Designing a nanobody against SdhE

How can a binder grip a surface where charged and oily groups lie side by side? The site on FAD assembly factor SdhE from Niveibacterium mixes arginines and acidic residues with tryptophans, across helices and loops. Covering any of them displaces water, which favors nonpolar groups but is costly for charges left without a partner.

Target sequence: MSALKERVKWRSRRGLLELDIFFTRFYEQKLDTLSDAELETLLDLLTTDDIELWKWVGGREECPVEEWKGLIAAIRQS

Starting nanobody: QVQLQESGGGLVQAGGSLRLSCAASGNTSSIDAMGWYRQAPGKERELVAGIYSYGYLYYADSVKGRFTISRDNAKNTVYLQMNSLKPEDTAVYYCAVDVIIGGRYGRLEEYWGQGTQVTVSS

Backbone model:
Amino acid sequence: MSALKERVKWRSRRGLLELDIFFTRFYEQKLDTLSDAELETLLDLLTTDDIELWKWVGGREECPVEEWKGLIAAIRQS
Amino acid sequence: QVQLQESGGGLVQAGGSLRLSCAASGNTSSIDAMGWYRQAPGKERELVAGIYSYGYLYYADSVKGRFTISRDNAKNTVYLQMNSLKPEDTAVYYCAVDVIIGGRYGRLEEYWGQGTQVTVSS
Repeated sequence: MSALKERVKWRSRRGLLELDIFFTRFYEQKLDTLSDAELETLLDLLTTDDIELWKWVGGREECPVEEWKGLIAAIRQS
Repeated sequence: QVQLQESGGGLVQAGGSLRLSCAASGNTSSIDAMGWYRQAPGKERELVAGIYSYGYLYYADSVKGRFTISRDNAKNTVYLQMNSLKPEDTAVYYCAVDVIIGGRYGRLEEYWGQGTQVTVSS
């Protein structure tokens, strides 16, 4: 597994159960198909605090960053 | 801009220990993560250990139980304590930091140290 993929998985561990389940499920299904550009975008969005991420991936609020919306939607649907 | 100053590499016999240090200076308030990578000749660079804003630690499987990463936030310094060193740990070790550019909803920019050689003899 590449250093970039390991870094993305590590940065996705948040300690908020529902959020961690979304990320774990997403990477089990999709990690090998993500491009380096998508992985770098994930690193950007993972700087967002847990509560905001949780609202987005849970579908409670829309992510305000256009470039992140595709990945957020993919995580939600996983 | 962030500048990194690495120290602590060298030659050590198998079973020995080294402590790597990486001090960050400049615009350090936006540092999101700090970590150590290594690259042996002919191999790809690998993430060895890392620490980020939420405090969860990363260790590569090959170093778990032997290496410990720690951070002194007051000094913006990250350390890698390397115990029970093996010849397989021989590599150039790089400090790297992730910096948030553009504030909230920004992007990460990654800064790298020059690298420090760690050589473990049998």

All structures and binding effects here are predicted by computer, with none measured in a laboratory. Residues are numbered sequentially along each chain, without an antibody numbering scheme. Every swap is in the binder, and each mutant is built from and compared with the current lead, initially the starting nanobody.

1. Q: Binder Gly50 in CDR2 grazes target Trp10, while Gly106 in CDR3 grazes target Asp44 and Trp68. What does Gly50Phe + Gly106Arg do? A: The mutant ranks far lower, and no reliable complex is predicted. Glycine has no side chain, so these bulky replacements may crowd the interface or distort the loops. Either could be responsible.

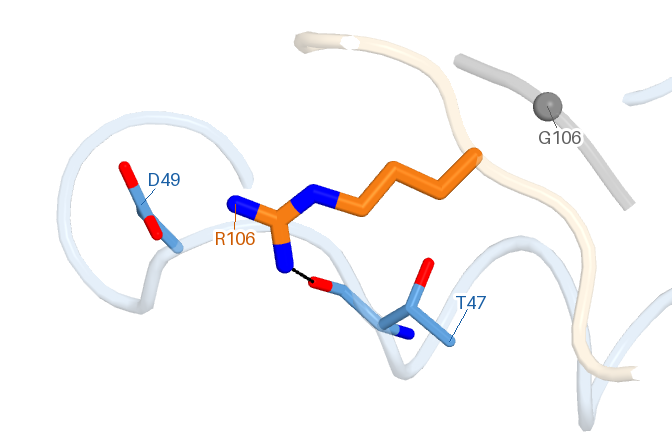
Gly106Arg near target Thr47 and Asp49, with the old residue gray, the new one orange and the target's residues blue. Throughout, dashed lines are the polar contacts of just the one model drawn; a bond that most other predictions lack is treated as absent in the text.

2. Q: Binder Tyr54 in CDR2 lies against target Arg14 and hydrogen-bonds to it, and Gly106 makes only glancing contact. How does Tyr54Thr + Gly106Thr fare? A: It is expected to reduce affinity sharply, and its placement on the target is uncertain. Threonine keeps a hydroxyl but lacks tyrosine's reach and flat face, though the lost glycine could matter as much.

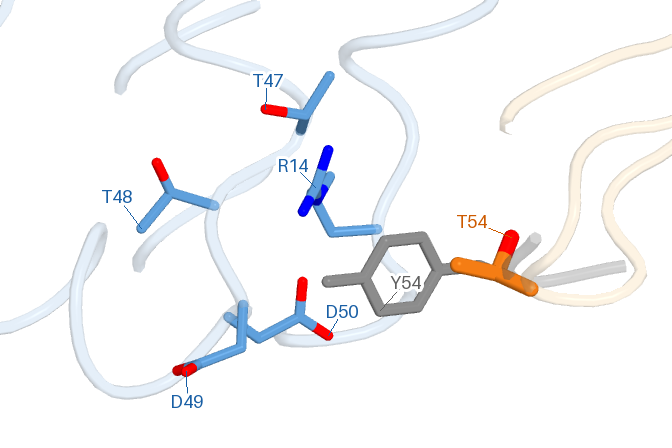
Tyr54Thr overlaid on the earlier pose, with target Arg14, Asp49 and Asp50.

3. Q: Binder Tyr105 in CDR3 hydrogen-bonds to target Glu52 and nestles among Glu52, Trp56, Pro64, Val65 and Trp68. What follows from Tyr105Ser? A: This swap alone ranks far lower, with no dependable binding arrangement. Serine probably can neither fill the largely nonpolar pocket nor carry its hydroxyl as far as Glu52.

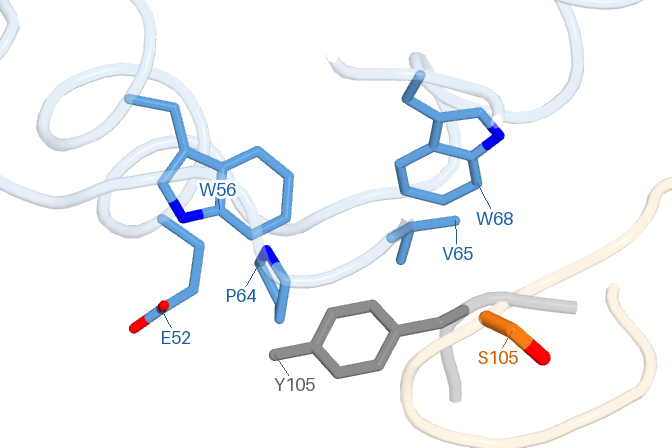
Tyr105Ser with target Glu52, Trp56, Pro64, Val65 and Trp68.

4. Q: Binder Tyr58 in CDR2 rests against target Glu6 and Trp10, and Ile100 in CDR3 against target Thr47. What about Tyr58Met + Ile100Asn? A: Predicted affinity drops steeply, and the model cannot settle on a complex. Losing an aromatic neighbor for Trp10 could explain this, as could putting a polar amide in a nonpolar contact.

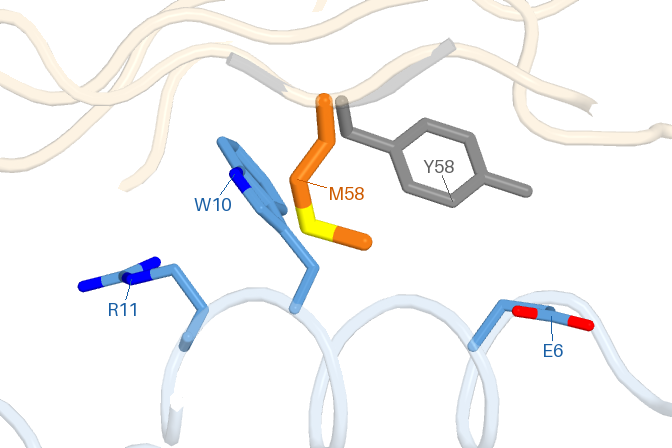
Tyr58Met overlaid on the earlier pose, with target Glu6, Trp10 and Arg11.

5. Q: With binder Ile100 still against target Thr47, what does Ile100Arg do by itself? A: It ranks far lower and yields no trustworthy pose. A long, charged side chain probably fits poorly where isoleucine sits, and nearby target Arg11 may repel it. Together with the asparagine mutant, this suggests a preference for a compact nonpolar residue.

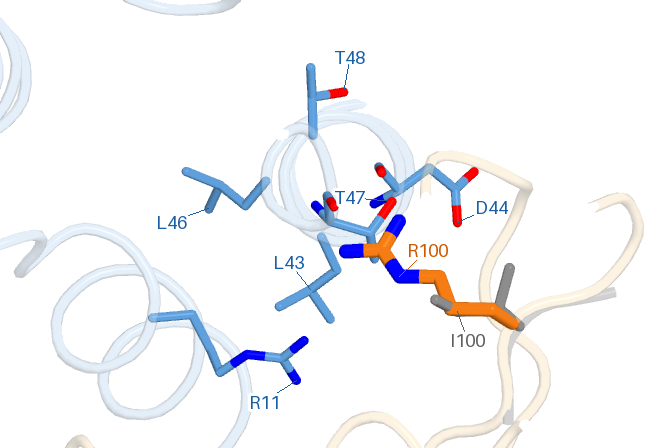
Ile100Arg overlaid on the earlier pose, with target Arg11, Leu43, Asp44 and Thr47.

6. Q: In CDR3, binder Arg104 forms a salt bridge with target Glu52, which also hydrogen-bonds to Tyr105 in its pocket. What is the effect of Arg104Gln + Tyr105His? A: A large loss of affinity is expected, and the docking is unresolved. Glutamine lacks the positive charge, and histidine is smaller and more polar than tyrosine, so both links to Glu52 may suffer.

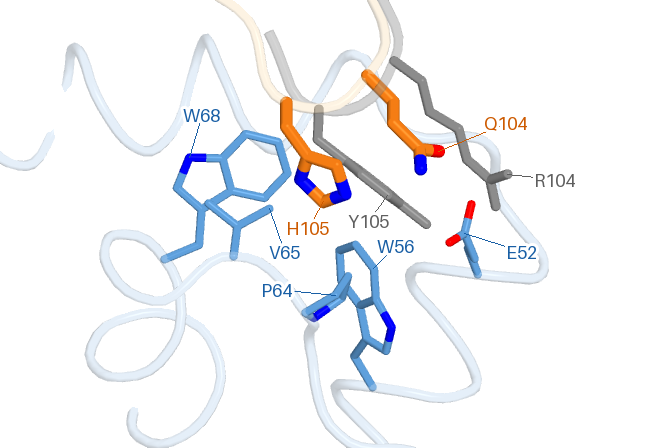
Arg104Gln + Tyr105His overlaid on the earlier pose, with target Glu52, Trp56 and Trp68.

7. Q: Binder Gly50 skims target Trp10. Leu108 in CDR3 contacts target Leu43 and Thr47, and its backbone hydrogen-bonds to Asp44. How does Gly50Ala + Leu108Ile rank? A: Far lower, without a credible complex. Even an added methyl beside Trp10, or a branch moved closer to the backbone, may upset a close fit. The pair does not reveal which.

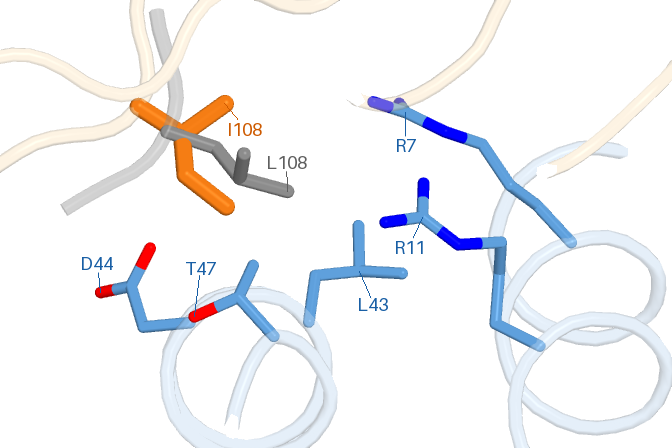
Leu108Ile overlaid on the earlier pose, with target Leu43, Asp44 and Thr47.

8. Q: Binder Glu110 in CDR3 forms a salt bridge with target Arg7. What happens with Glu110Ile? A: The swap is expected to enhance affinity, and this mutant becomes the current lead. Ile110 only brushes Arg7, but binder framework residue Tyr37 now hydrogen-bonds to that arginine and lies against it and target Ala3. The bridge may be dispensable because binder Asp98 already pairs with Arg7, and isoleucine may let the neighboring surfaces settle together.

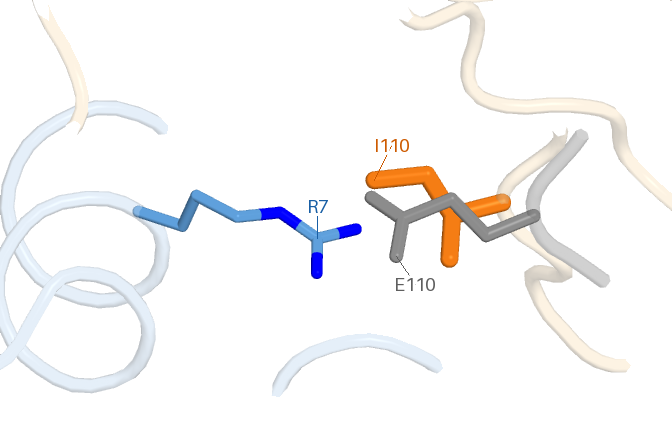
Glu110Ile with target Arg7.

9. Q: Binder Ile110 lightly touches target Arg7. What does Ile110Arg bring? A: The mutant ranks far lower. It docks differently, with Arg110 against target Gly15, Leu16 and Leu17, hydrogen-bonded to the Leu16 backbone and salt-bridged to Asp20. Repulsion from Arg7 plausibly disfavors the original pose, and the new contacts do not appear to compensate.

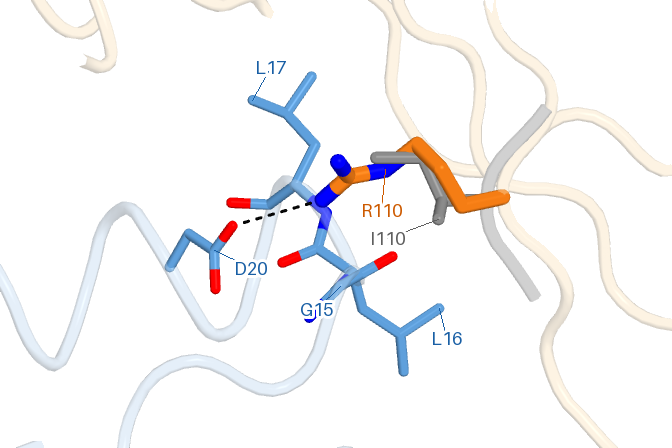
Ile110Arg with target Gly15, Leu16, Leu17 and Asp20, the earlier binder overlaid on the mutant's pose.

10. Q: In CDR2, binder Ile51 hardly contacts target Trp10, whereas Tyr52 leans on Trp10 and Arg11. How does Ile51Phe + Tyr52Ser compare? A: It ranks higher and becomes the current lead, retaining Ile110. Phe51 stays marginal and Ser52 still meets Trp10. Binder Ala33 gains contact with target Arg11, and Tyr54 recovers its hold on Arg14. Meanwhile, binder Tyr37 lets go of Arg7, and Tyr56 loses a hydrogen bond to the target's Gly15 backbone. A smaller residue 52 may allow closer seating, but neither swap is tested alone.

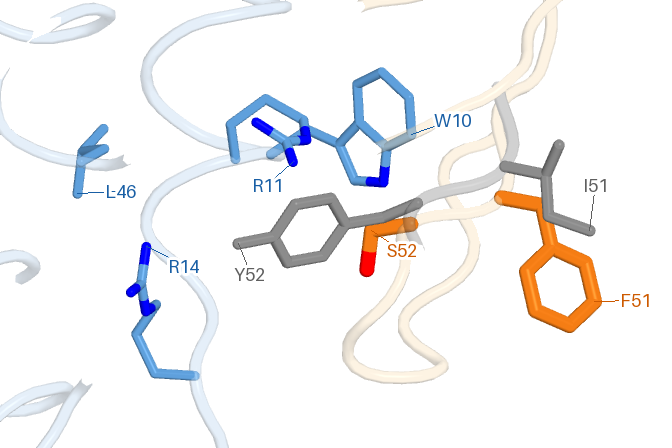
Ile51Phe + Tyr52Ser with target Trp10, Arg11 and Arg14.

11. Q: In the current lead, binder Ile110 sits against target Arg7. What comes of Ile110Pro? A: Proline is expected to reduce affinity. It scarcely reaches Arg7, and its ring restricts the backbone, so being nonpolar is apparently not enough here.

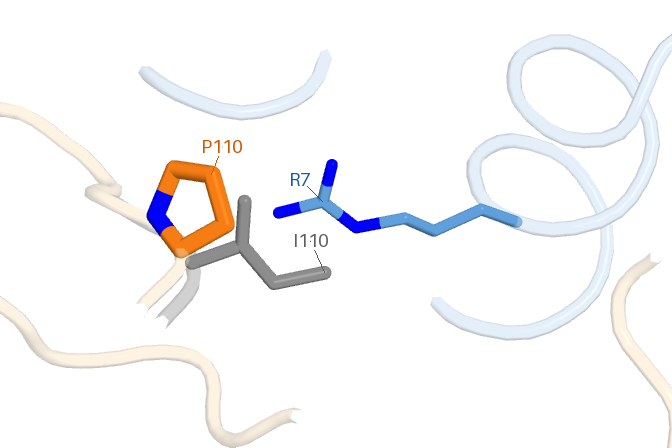
Ile110Pro with target Arg7.

12. Q: Binder Phe51 grazes target Trp10. Tyr56 in CDR2 covers target Arg13, Arg14 and Gly15, and its backbone hydrogen-bonds to Trp10. What does Phe51Ser + Tyr56Ala do? A: The ranking is essentially unchanged, so the current lead stays. Ser51 remains peripheral, and Ala56 keeps the backbone bond and the Arg13 contact. Binder Leu57 gains a backbone hydrogen bond to Arg13, while Tyr54 loses its bond to target Asp50. Neither ring seems essential, perhaps because the backbone does much of the work here.

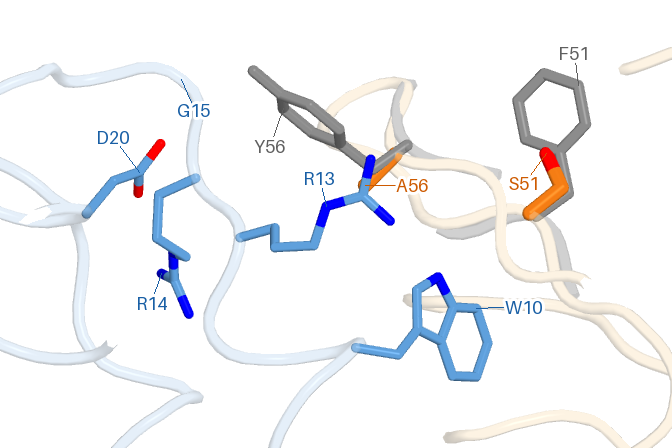
Phe51Ser + Tyr56Ala with target Trp10, Arg13, Arg14 and Gly15.

13. Q: Binder Tyr105 occupies the pocket by target Trp56 and Trp68, and Arg107 in CDR3 lies along target Asp44. Where does Tyr105Ala + Arg107Met land? A: It ranks lower. Met107 still contacts Asp44, but Ala105 reaches only Val65, and binder Arg104 loses its salt bridge to Glu52. The vacated pocket is the likelier cause, given the serine result, although removing the charge at 107 may contribute.

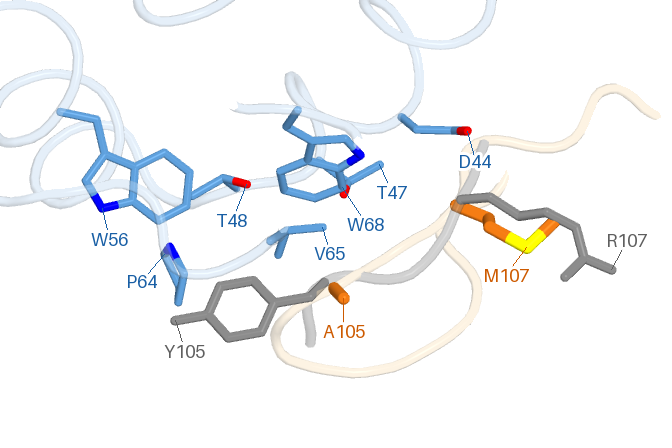
Tyr105Ala + Arg107Met with target Asp44, Trp56, Val65 and Trp68.

14. Q: Binder Gly106 skims target Asp44, Thr47 and Trp68, while Ile110 meets target Arg7. What is predicted for Gly106Ile + Ile110Tyr? A: Affinity is expected to fall greatly, and no convincing complex emerges. Crowding at 106 would fit the earlier mutants there, but the larger ring at 110 could also interfere.

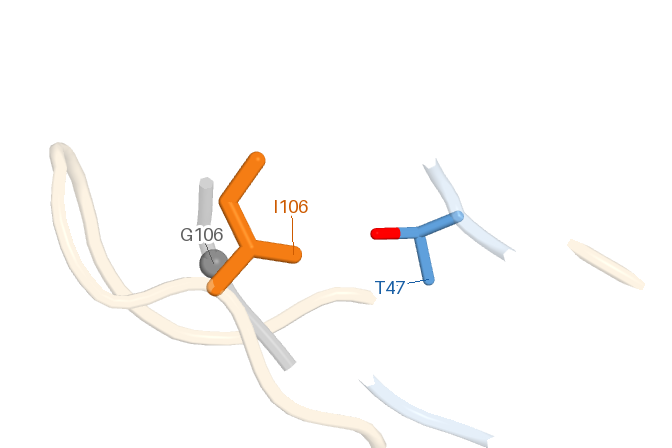
Gly106Ile with target Thr47.

15. Q: Binder Ser52 touches target Trp10. How does Ser52Asn fare? A: The mutant ranks lower. Asn52 keeps that contact, and target Arg11 trades binder Ala33 for closer contact with binder Asp98 and Leu108. These shifts do not clearly explain the decline, though asparagine, like the original tyrosine, may be larger than this spot favors.

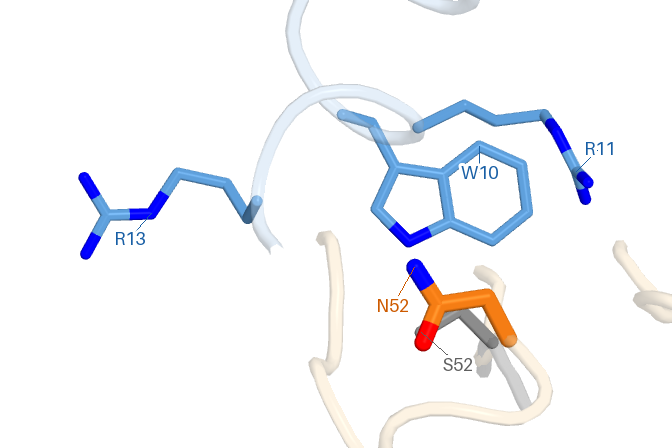
Ser52Asn with target Trp10, Arg11 and Arg13.

16. Q: Binder Leu57 in CDR2 has little contact with target Trp10, and Gly106 passes close to target Thr47. What results from Leu57Lys + Gly106Val? A: It is expected to reduce affinity substantially. Lys57 stays peripheral, while Val106 presses against Thr47. Binder Ile100 loses contact with that threonine, and Tyr105 no longer rests against Glu52. Valine probably nudges CDR3 out of place, although an effect of lysine cannot be excluded.

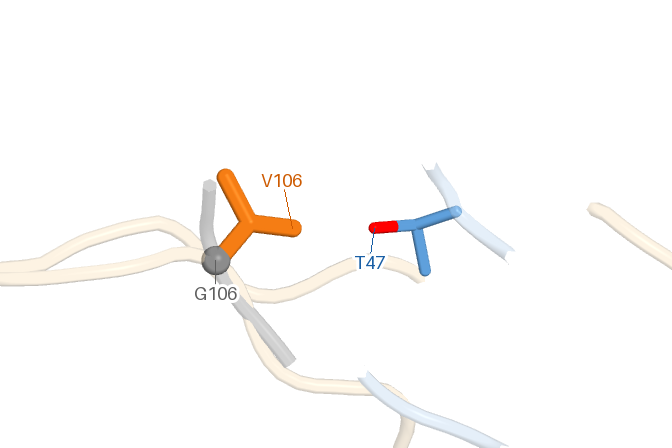
Gly106Val with target Thr47.

The best design overall is mutant 10, carrying Ile51Phe + Tyr52Ser + Glu110Ile. It ranks far higher than the starting nanobody, and its interface is predicted with confidence.

Final sequence: QVQLQESGGGLVQAGGSLRLSCAASGNTSSIDAMGWYRQAPGKERELVAGFSSYGYLYYADSVKGRFTISRDNAKNTVYLQMNSLKPEDTAVYYCAVDVIIGGRYGRLEIYWGQGTQVTVSS

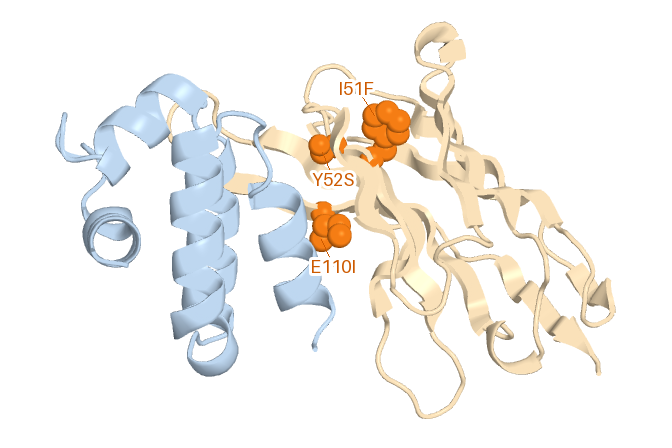
The whole final complex, with the target pale blue, the binder pale orange and side chains that differ from the start as orange spheres.

What does this target want from a binder? In CDR3, the predictions favor tyrosine at 105 to fill the pocket by target Trp56 and Trp68, with Arg104 beside it pairing with target Glu52. Nonpolar Ile100 and Leu108 cover the patch around target Thr47. At 110, isoleucine is preferred to glutamate, arginine or proline, while binder Asp32 and Asp98 supply the negative charge for target Arg11 and Arg7.

In CDR2, the predictions favor a small serine at 52 beside target Trp10, with Tyr54 against target Arg14 and Tyr58 against Glu6 and Trp10. The side chains at 51 and 56 appear more forgiving. Support for keeping Tyr54, Tyr58, Arg104 and Leu108 comes only from their contacts and from paired swaps.

The predictions argue against shrinking Tyr105 or placing arginine at 100 or 110. They also favor leaving Gly50 and Gly106 alone: every mutant that replaces either ranks far lower, though always with a second swap present.